The target is a DUF3617 domain-containing protein from Burkholderiales.

Target sequence: MKRLVLLSLAGLLLNAGAEPMKPGLWELRMAYSADGGKTWPAPEAPRLECLLPEQVQRHNSHVRRSLQHFGCRLSKLQAVEGKGEGLAACWPQGQPREFALRTQLSAERLQIDLQTQAGSGGAPLHARLNGQRARDCTAQEARITSTRLTLEADDASGGAY

Starting binder sequence: SVEEELEEFFRRFRRRFGSDYFFFEFEVLYRFLKKNPLSPEAREAAMMMAAIIYALRSGLRSG

Every structure and binding outcome described here comes from computational prediction, not from measurement.

The first variant, I53F/L56K, edits the binder's third helix. Ile53 rests against the target's Met30, Ile112, Leu114, Ala127 and Leu129, and Leu56 against its Leu101 and Ile112. The pair is predicted to impair binding severely, and the starting design remains the current lead. No reliable binding arrangement emerges. A rigid ring may crowd this hydrophobic surface, or a lysine may be costly to bury there, but the two effects cannot be separated.

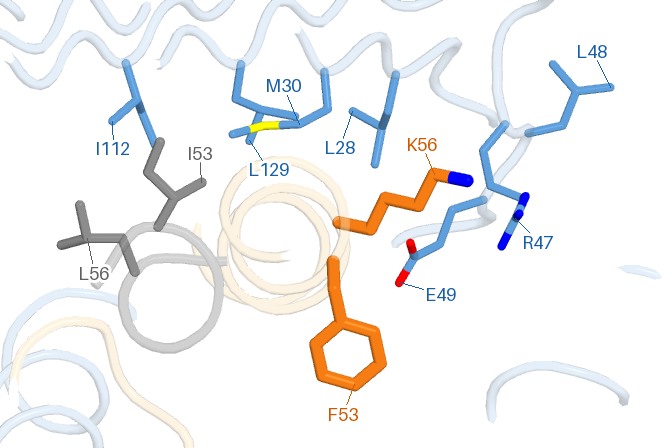
I53F/L56K in an overlay near the target's Met30, Ile112 and Leu129, with old side chains gray, new ones orange and target residues blue. Dashes in these pictures mark polar contacts in a single prediction; some don't hold up in repeat predictions, and the text doesn't count them.

F13M/I53L revisits Ile53 and also replaces the binder's Phe13, a first-helix residue lying against the target's Phe70. This variant scores about level with the current lead and is not kept. Met13 still meets Phe70, and Leu53 retains the isoleucine's partners except Leu129. Both edits preserve hydrophobic character, which probably explains the tolerance.

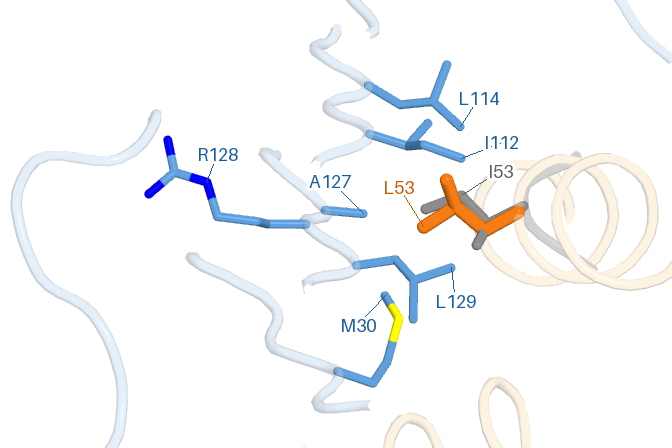
I53L with the target's Met30, Ile112, Leu114, Ala127 and Leu129.

In E41L/A46H, both edits fall early in the third helix. The binder's Glu41 forms a salt bridge with the target's Arg97, while Ala46 only grazes the target's Tyr32 and Leu125. The result is a much poorer predicted binder, so neither edit is retained. The complex cannot be modelled with confidence. Losing the charge pair could contribute, as could forcing a histidine ring into the space of a methyl group.

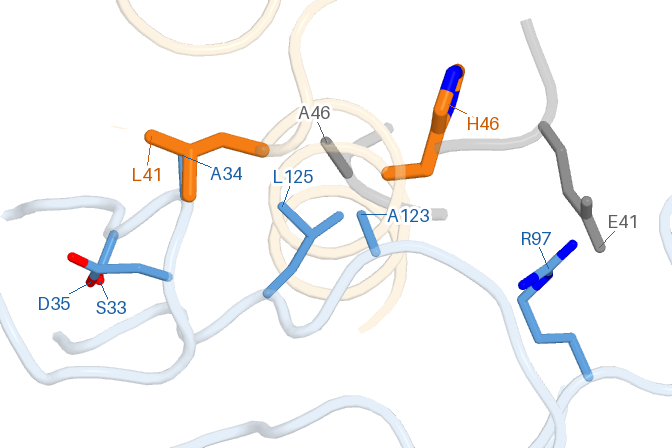
E41L/A46H, overlaid near the target's Ala34, Arg97 and Leu125.

V28Q changes a second-helix valine that contacts the target's Met30 and Tyr32. The edit is predicted to be tolerated, without displacing the current lead. Gln28 keeps both contacts and adds a hydrogen bond to the target's Glu44. The site seems to lie at a polar edge, where the new bond may just offset the cost of partly burying an amide.

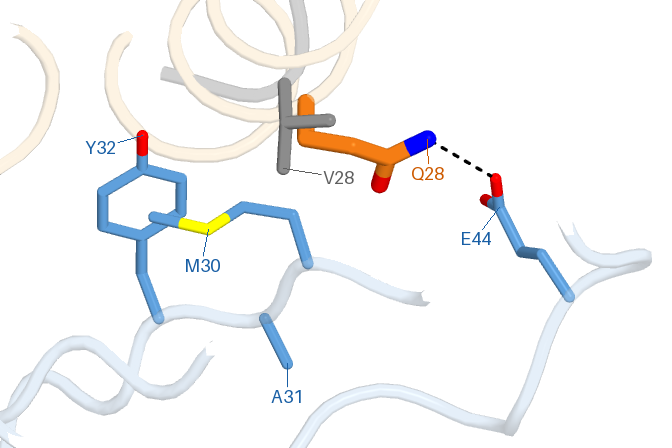
V28Q beside the target's Met30, Tyr32 and Glu44.

F13M now appears alone, removing the binder ring that lies against the target's Phe70. Predicted binding is essentially unchanged, and the edit is left behind. This time Met13 has no consistent partner, suggesting that the original contact contributes little. A hydrogen bond from the binder's Tyr54 to the target's Glu152 appears here, as it does with F13M/I53L and V28Q, each time without a net gain.

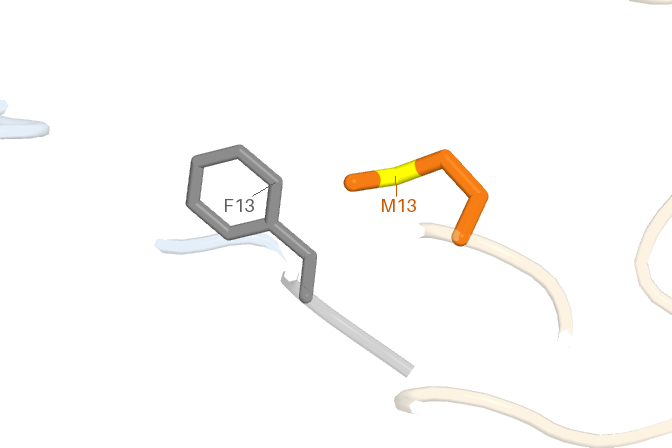
F13M in an overlay, with no target residue near enough to be drawn.

R61G/S62G strips two side chains from the binder's C-terminal tail. Arg61 brushes the target's Gln55 and Leu149, and Ser62 has no regular partner. The variant scores on a par with the current lead, which stays in place. Gly61 and Gly62 make backbone-to-backbone hydrogen bonds with the target's Val56 and Arg58, respectively. The tail can apparently engage through its main chain, though added flexibility may cancel any benefit.

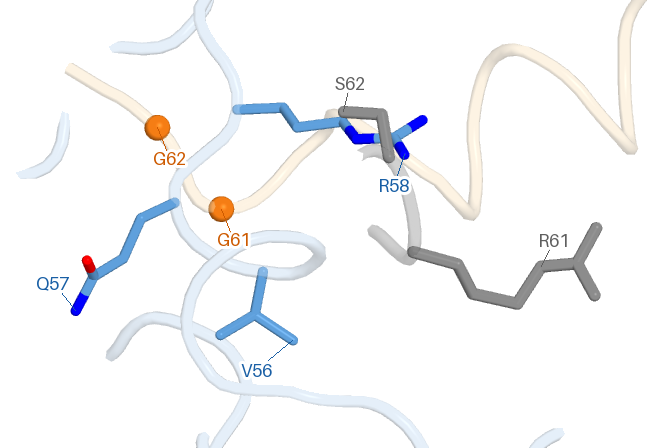
R61G/S62G, overlaid beside the target's Val56, Gln57 and Arg58.

E25F places an aromatic ring in the second helix, where the binder's Glu25 has a hydrogen bond involving the backbone with the target's Tyr32. The edit is predicted to be highly damaging and is dropped. No dependable complex is obtained. The old contact does not readily explain this, since a backbone bond can survive a side-chain replacement. The ring might obstruct the approach of the helix or disturb the binder's fold.

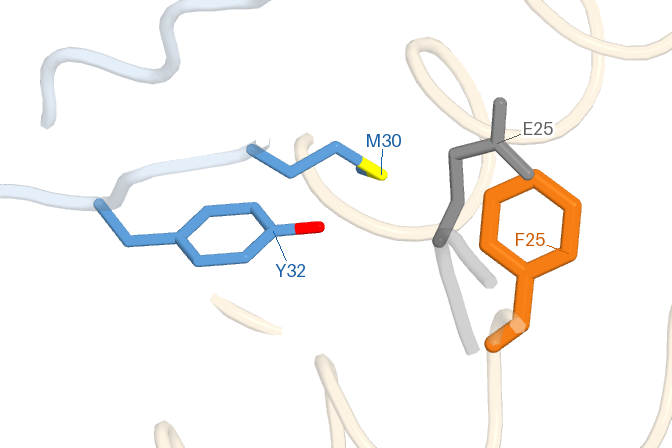
E25F near the target's Met30 and Tyr32.

R16Y/A45D edits two separate helices. The binder's Arg16, in the first, makes only glancing contact with the target's Leu151, Glu152, Asp155 and Ala156. Ala45, in the third, sits against the target's Arg97 and Phe99. Together the edits are predicted to improve binding, and this variant becomes the current lead.

Tyr16 lies against the target's Ser66, His69 and Phe70, while Asp45 forms a salt bridge with Arg97 and touches Phe99 and Thr116. Nearby, the binder's Ala46 gains a backbone hydrogen bond with the target's Tyr32, as Glu25 loses its own. An aromatic ring beside other rings and a carboxylate beside an arginine are both plausible sources of the gain, but neither edit is tested alone.

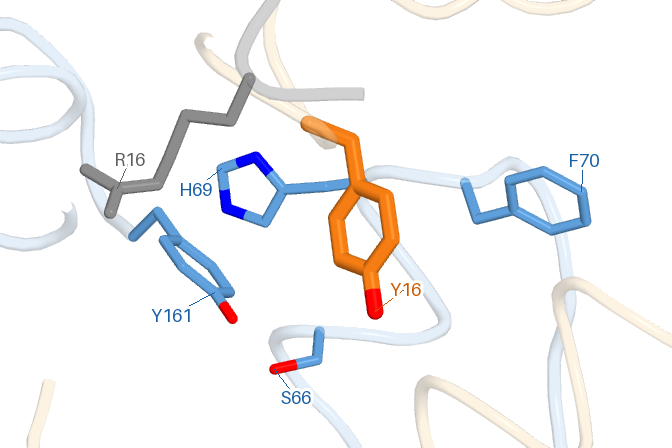
R16Y, overlaid beside the target's Ser66, His69 and Phe70.

E41R/R61Q alters charge at two binder sites. In the current lead, Glu41 only skims the target's Arg97, and Arg61 pairs with the target's Glu152 while lying near the like-charged Arg148. The edits are predicted to be neutral overall and are not adopted. Arg41 lies against Arg97 despite their shared charge and hydrogen-bonds to the backbone of the target's Ser120. Gln61 contacts the target's Leu51. Gains and losses may balance, and with Asp45 available to pair with Arg97, an acid at position 41 seems dispensable.

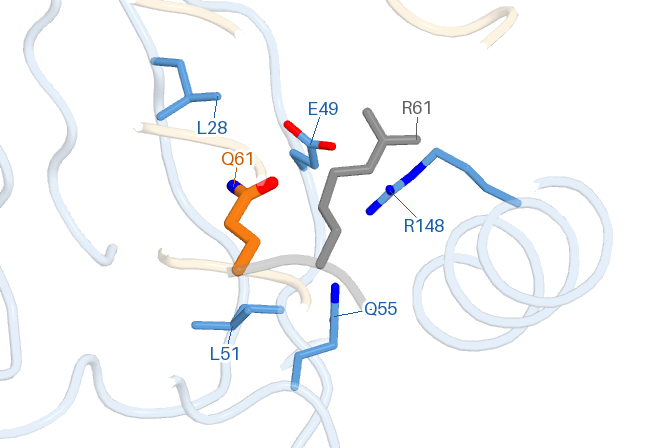
R61Q in an overlay with the target's Glu49, Leu51, Gln55 and Arg148.

D20N/F24M combines a loop edit with one in the second helix. The binder's Asp20 is in marginal contact with the target's Arg148 and Glu152, whereas Phe24 covers its Leu28, Arg29, Met30, Arg47 and Leu129. Little change in affinity is expected, and the current lead stands. Asn20 finds no stable partner, and Met24 keeps the phenylalanine's contacts apart from Leu129. A flexible hydrophobic chain can apparently do most of the ring's work.

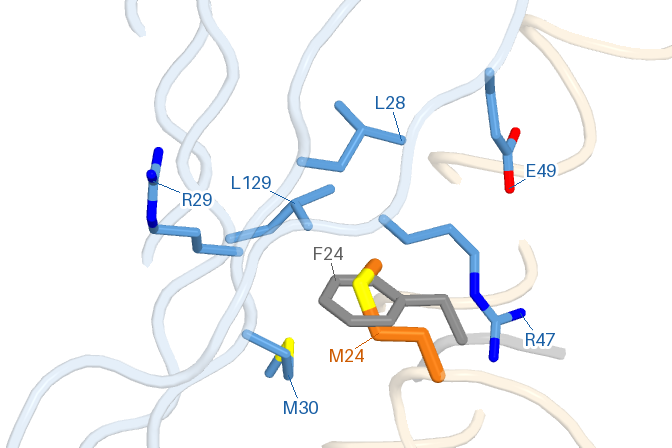
F24M against the target's Leu28, Arg29, Met30 and Arg47.

R57L replaces a third-helix arginine that runs along the target's Leu28 and Leu129 and forms a salt bridge with its Glu49. The variant is neither a better nor a poorer predicted binder, so the arginine stays. Leu57 touches the target's Ile112 and Leu129, and the binder's Ser58 gains a hydrogen bond to the target's Ser66. These contacts may compensate for the lost charge pair.

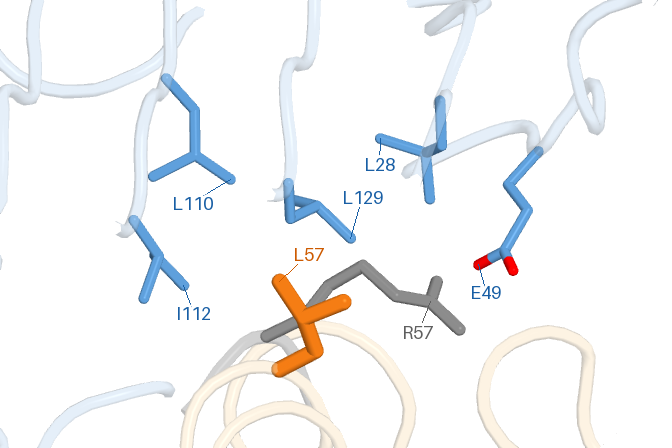
R57L among the target's Leu28, Glu49, Ile112 and Leu129.

In M49F/L60M, both edits exchange hydrophobic residues of the third helix. The binder's Met49 nestles among the target's Tyr32, Phe99, Leu114, Gln115, Leu125 and Ala127. Leu60 meets the target's Gly17, Met21 and Gln55. The pair is predicted to be tolerated but is not carried forward. Phe49 keeps the methionine's partners and adds Thr116, while Met60 moves to the target's His59 and His62. However, the binder's Met48 and Ile52 both lose touch with Phe99, so the ring may gain contact at its neighbors' expense.

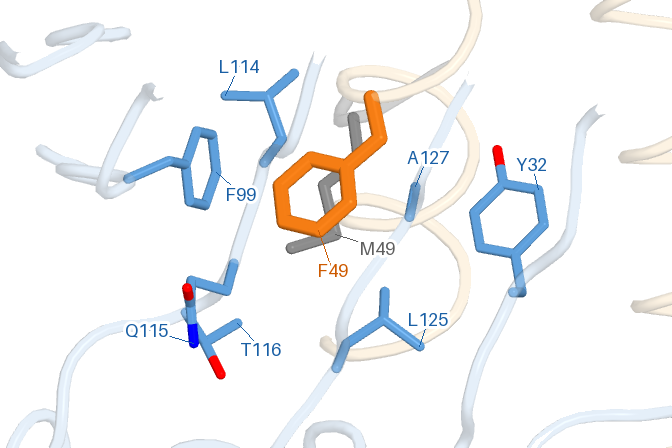
M49F surrounded by the target's Tyr32, Phe99, Leu114, Thr116 and Leu125.

Y54F/L56Y removes the hydroxyl from the binder's Tyr54, which has no persistent target contact in the current lead. It also enlarges Leu56, the neighbor of the target's Leu101 and Ile112. The variant scores about the same, and both original residues remain. Phe54 is likewise unengaged. Tyr56 reaches the target's Val63, Thr103 and Ile112 and has a backbone hydrogen bond with its His59. Position 56 seems to have room for a larger, mostly nonpolar side chain.

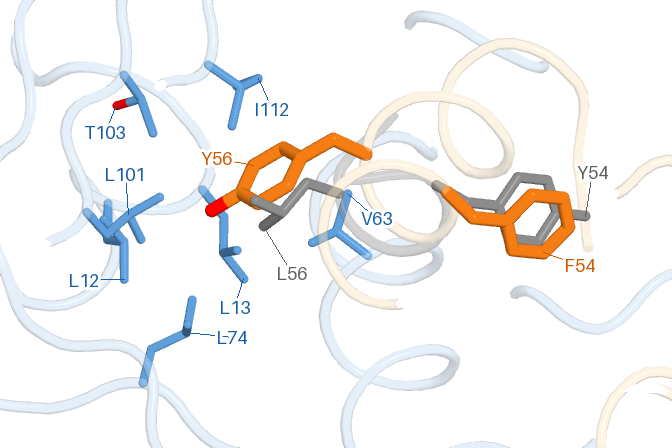
Y54F/L56Y with the target's Val63, Leu101, Thr103 and Ile112.

G59S adds a small side chain near the end of the third helix, where the binder's Gly59 lightly touches the target's Arg58, His62 and Val63. The edit is expected to enhance affinity, and it joins R16Y/A45D in the current lead. Ser59 rests against the target's Arg64. In the binder's first helix, Arg12 gains contact with the target's Phe70, Phe17 meets its Ser66, and Tyr16 forms a backbone hydrogen bond with that same serine. Serine is less flexible than glycine, so it may steady the helix end and help seat the whole binder.

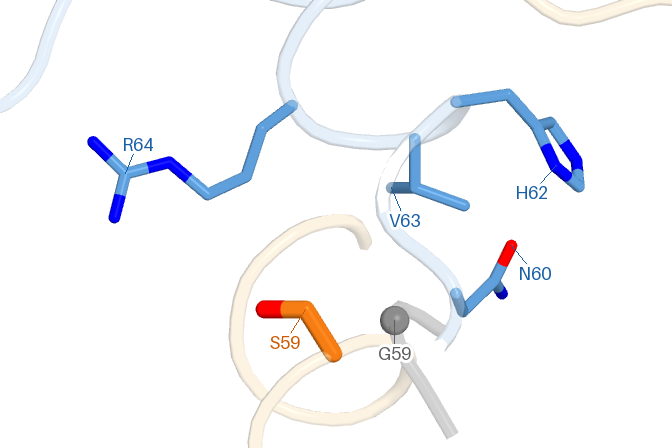
G59S beside the target's Asn60, His62, Val63 and Arg64.

I52E introduces an acid in the middle of the third helix, where the binder's Ile52 is enclosed by the target's Cys72, Ala88, Cys90, Phe99 and Leu114. The variant scores far below the current lead and is discarded. Its placement on the target is too uncertain to yield contacts. The likely cause is that a carboxylate must shed water to enter this nonpolar pocket, which offers no positive partner in return.

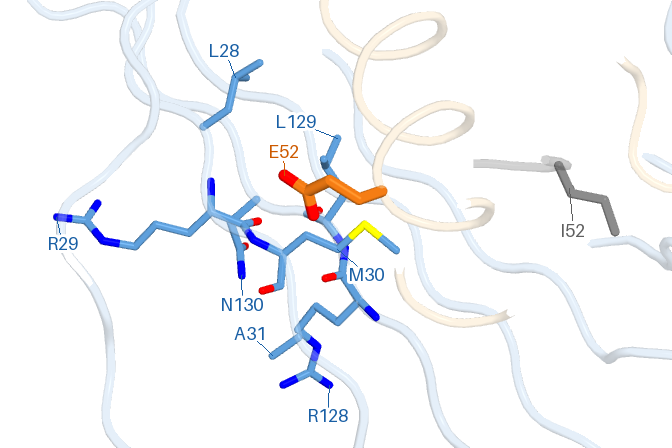
I52E in an overlay, with the target's Leu28, Met30 and Leu129 drawn.

R15H changes a first-helix arginine that has no lasting contact with the target. The edit is predicted to impair binding, so Arg15 stays. His15 only grazes the target's Asp155 and Ala156, while the binder loses the contact of Arg12 with the target's Phe70 and the bond of Tyr16 with its Ser66. Local contacts offer little explanation. Histidine favors helices less than arginine does and may unsettle this segment.

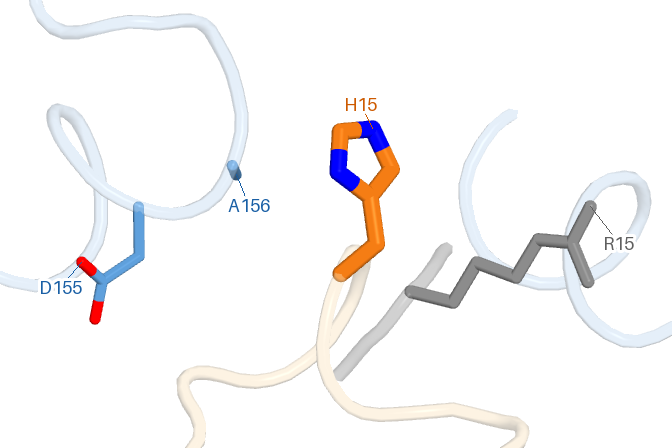
R15H near the target's Asp155 and Ala156.

Y21E/A51I replaces the binder's Tyr21, a loop residue leaning on the target's Arg148, and Ala51, a third-helix residue against the target's Phe70. This is a poorer predicted binder, and the current lead is retained. Glu21 ends up near the target's like-charged Glu152. Ile51 still meets Phe70, but the binder's adjacent Ile52 loses the target's Cys72, and its Glu41 loses a salt bridge to Arg97. Charge repulsion, crowding by the branched isoleucine, or both could be responsible.

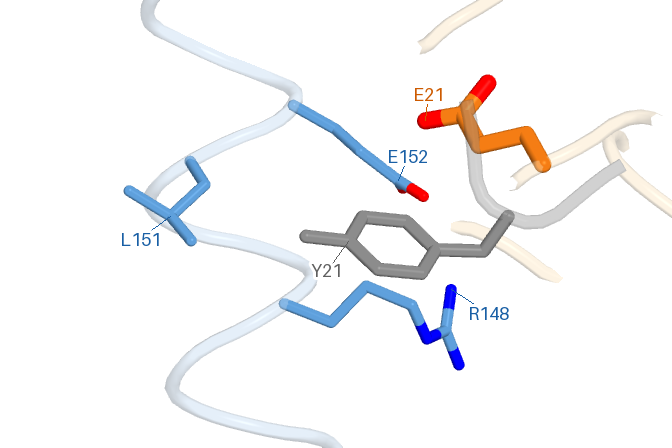
Y21E near the target's Arg148, Leu151 and Glu152.

S62K lengthens a tail residue that, in the current lead, hydrogen-bonds to the backbone of the target's Val56. The edit is expected to reduce affinity and is not taken up. Lys62 instead has a backbone hydrogen bond with the target's Arg58, and the binder shifts, losing first-helix contacts with the target's Ser66 and Phe70. Glycine was tolerated here in an earlier background, so the length or charge of lysine is a likelier cause than the missing hydroxyl alone.

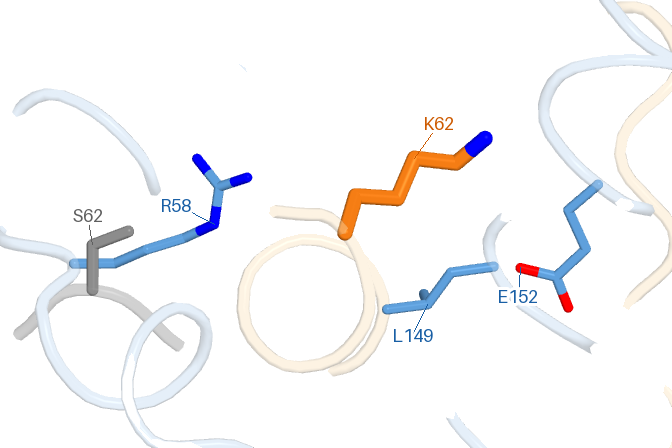
S62K, overlaid near the target's Arg58, Leu149 and Glu152.

The best design overall carries R16Y/A45D/G59S. It is a much better predicted binder than the starting design, and its interface is modelled with confidence.

Final binder sequence: SVEEELEEFFRRFRRYFGSDYFFFEFEVLYRFLKKNPLSPEAREDAMMMAAIIYALRSSLRSG

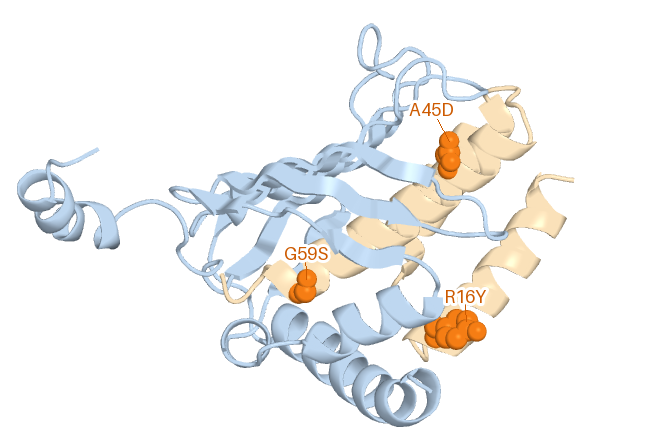
The whole final complex, with the target pale blue, the binder pale orange and the side chains that differ from the start as orange spheres.

For this target, the predictions favor a hydrophobic third helix laid across its strands. Binder positions 49, 52, 53 and 56 form the core, facing the target's Met30, Phe99, Leu101, Ile112 and Leu114. Isoleucine suits position 52, while phenylalanine at 49, leucine at 53 and tyrosine at 56 are accommodated without a predicted gain. The second helix extends this surface with a sizable hydrophobic residue at 24 and contacts from 28, 29 and 32 to the target's Tyr32.

Around the core, the predictions favor tyrosine at binder position 16, beside the target's His69 and Phe70, together with aspartate at 45, opposite its Arg97. They also favor serine over glycine at 59, arginine over histidine at 15, and a small residue at 62. Positions 13, 28, 57 and 61 appear more forgiving.

The clearest edits to avoid are an acid at 52 and phenylalanine at 25, followed by histidine at 15 and lysine at 62. I53F/L56K, E41L/A46H and Y21E/A51I are disfavored as pairs, with the share of each edit unresolved.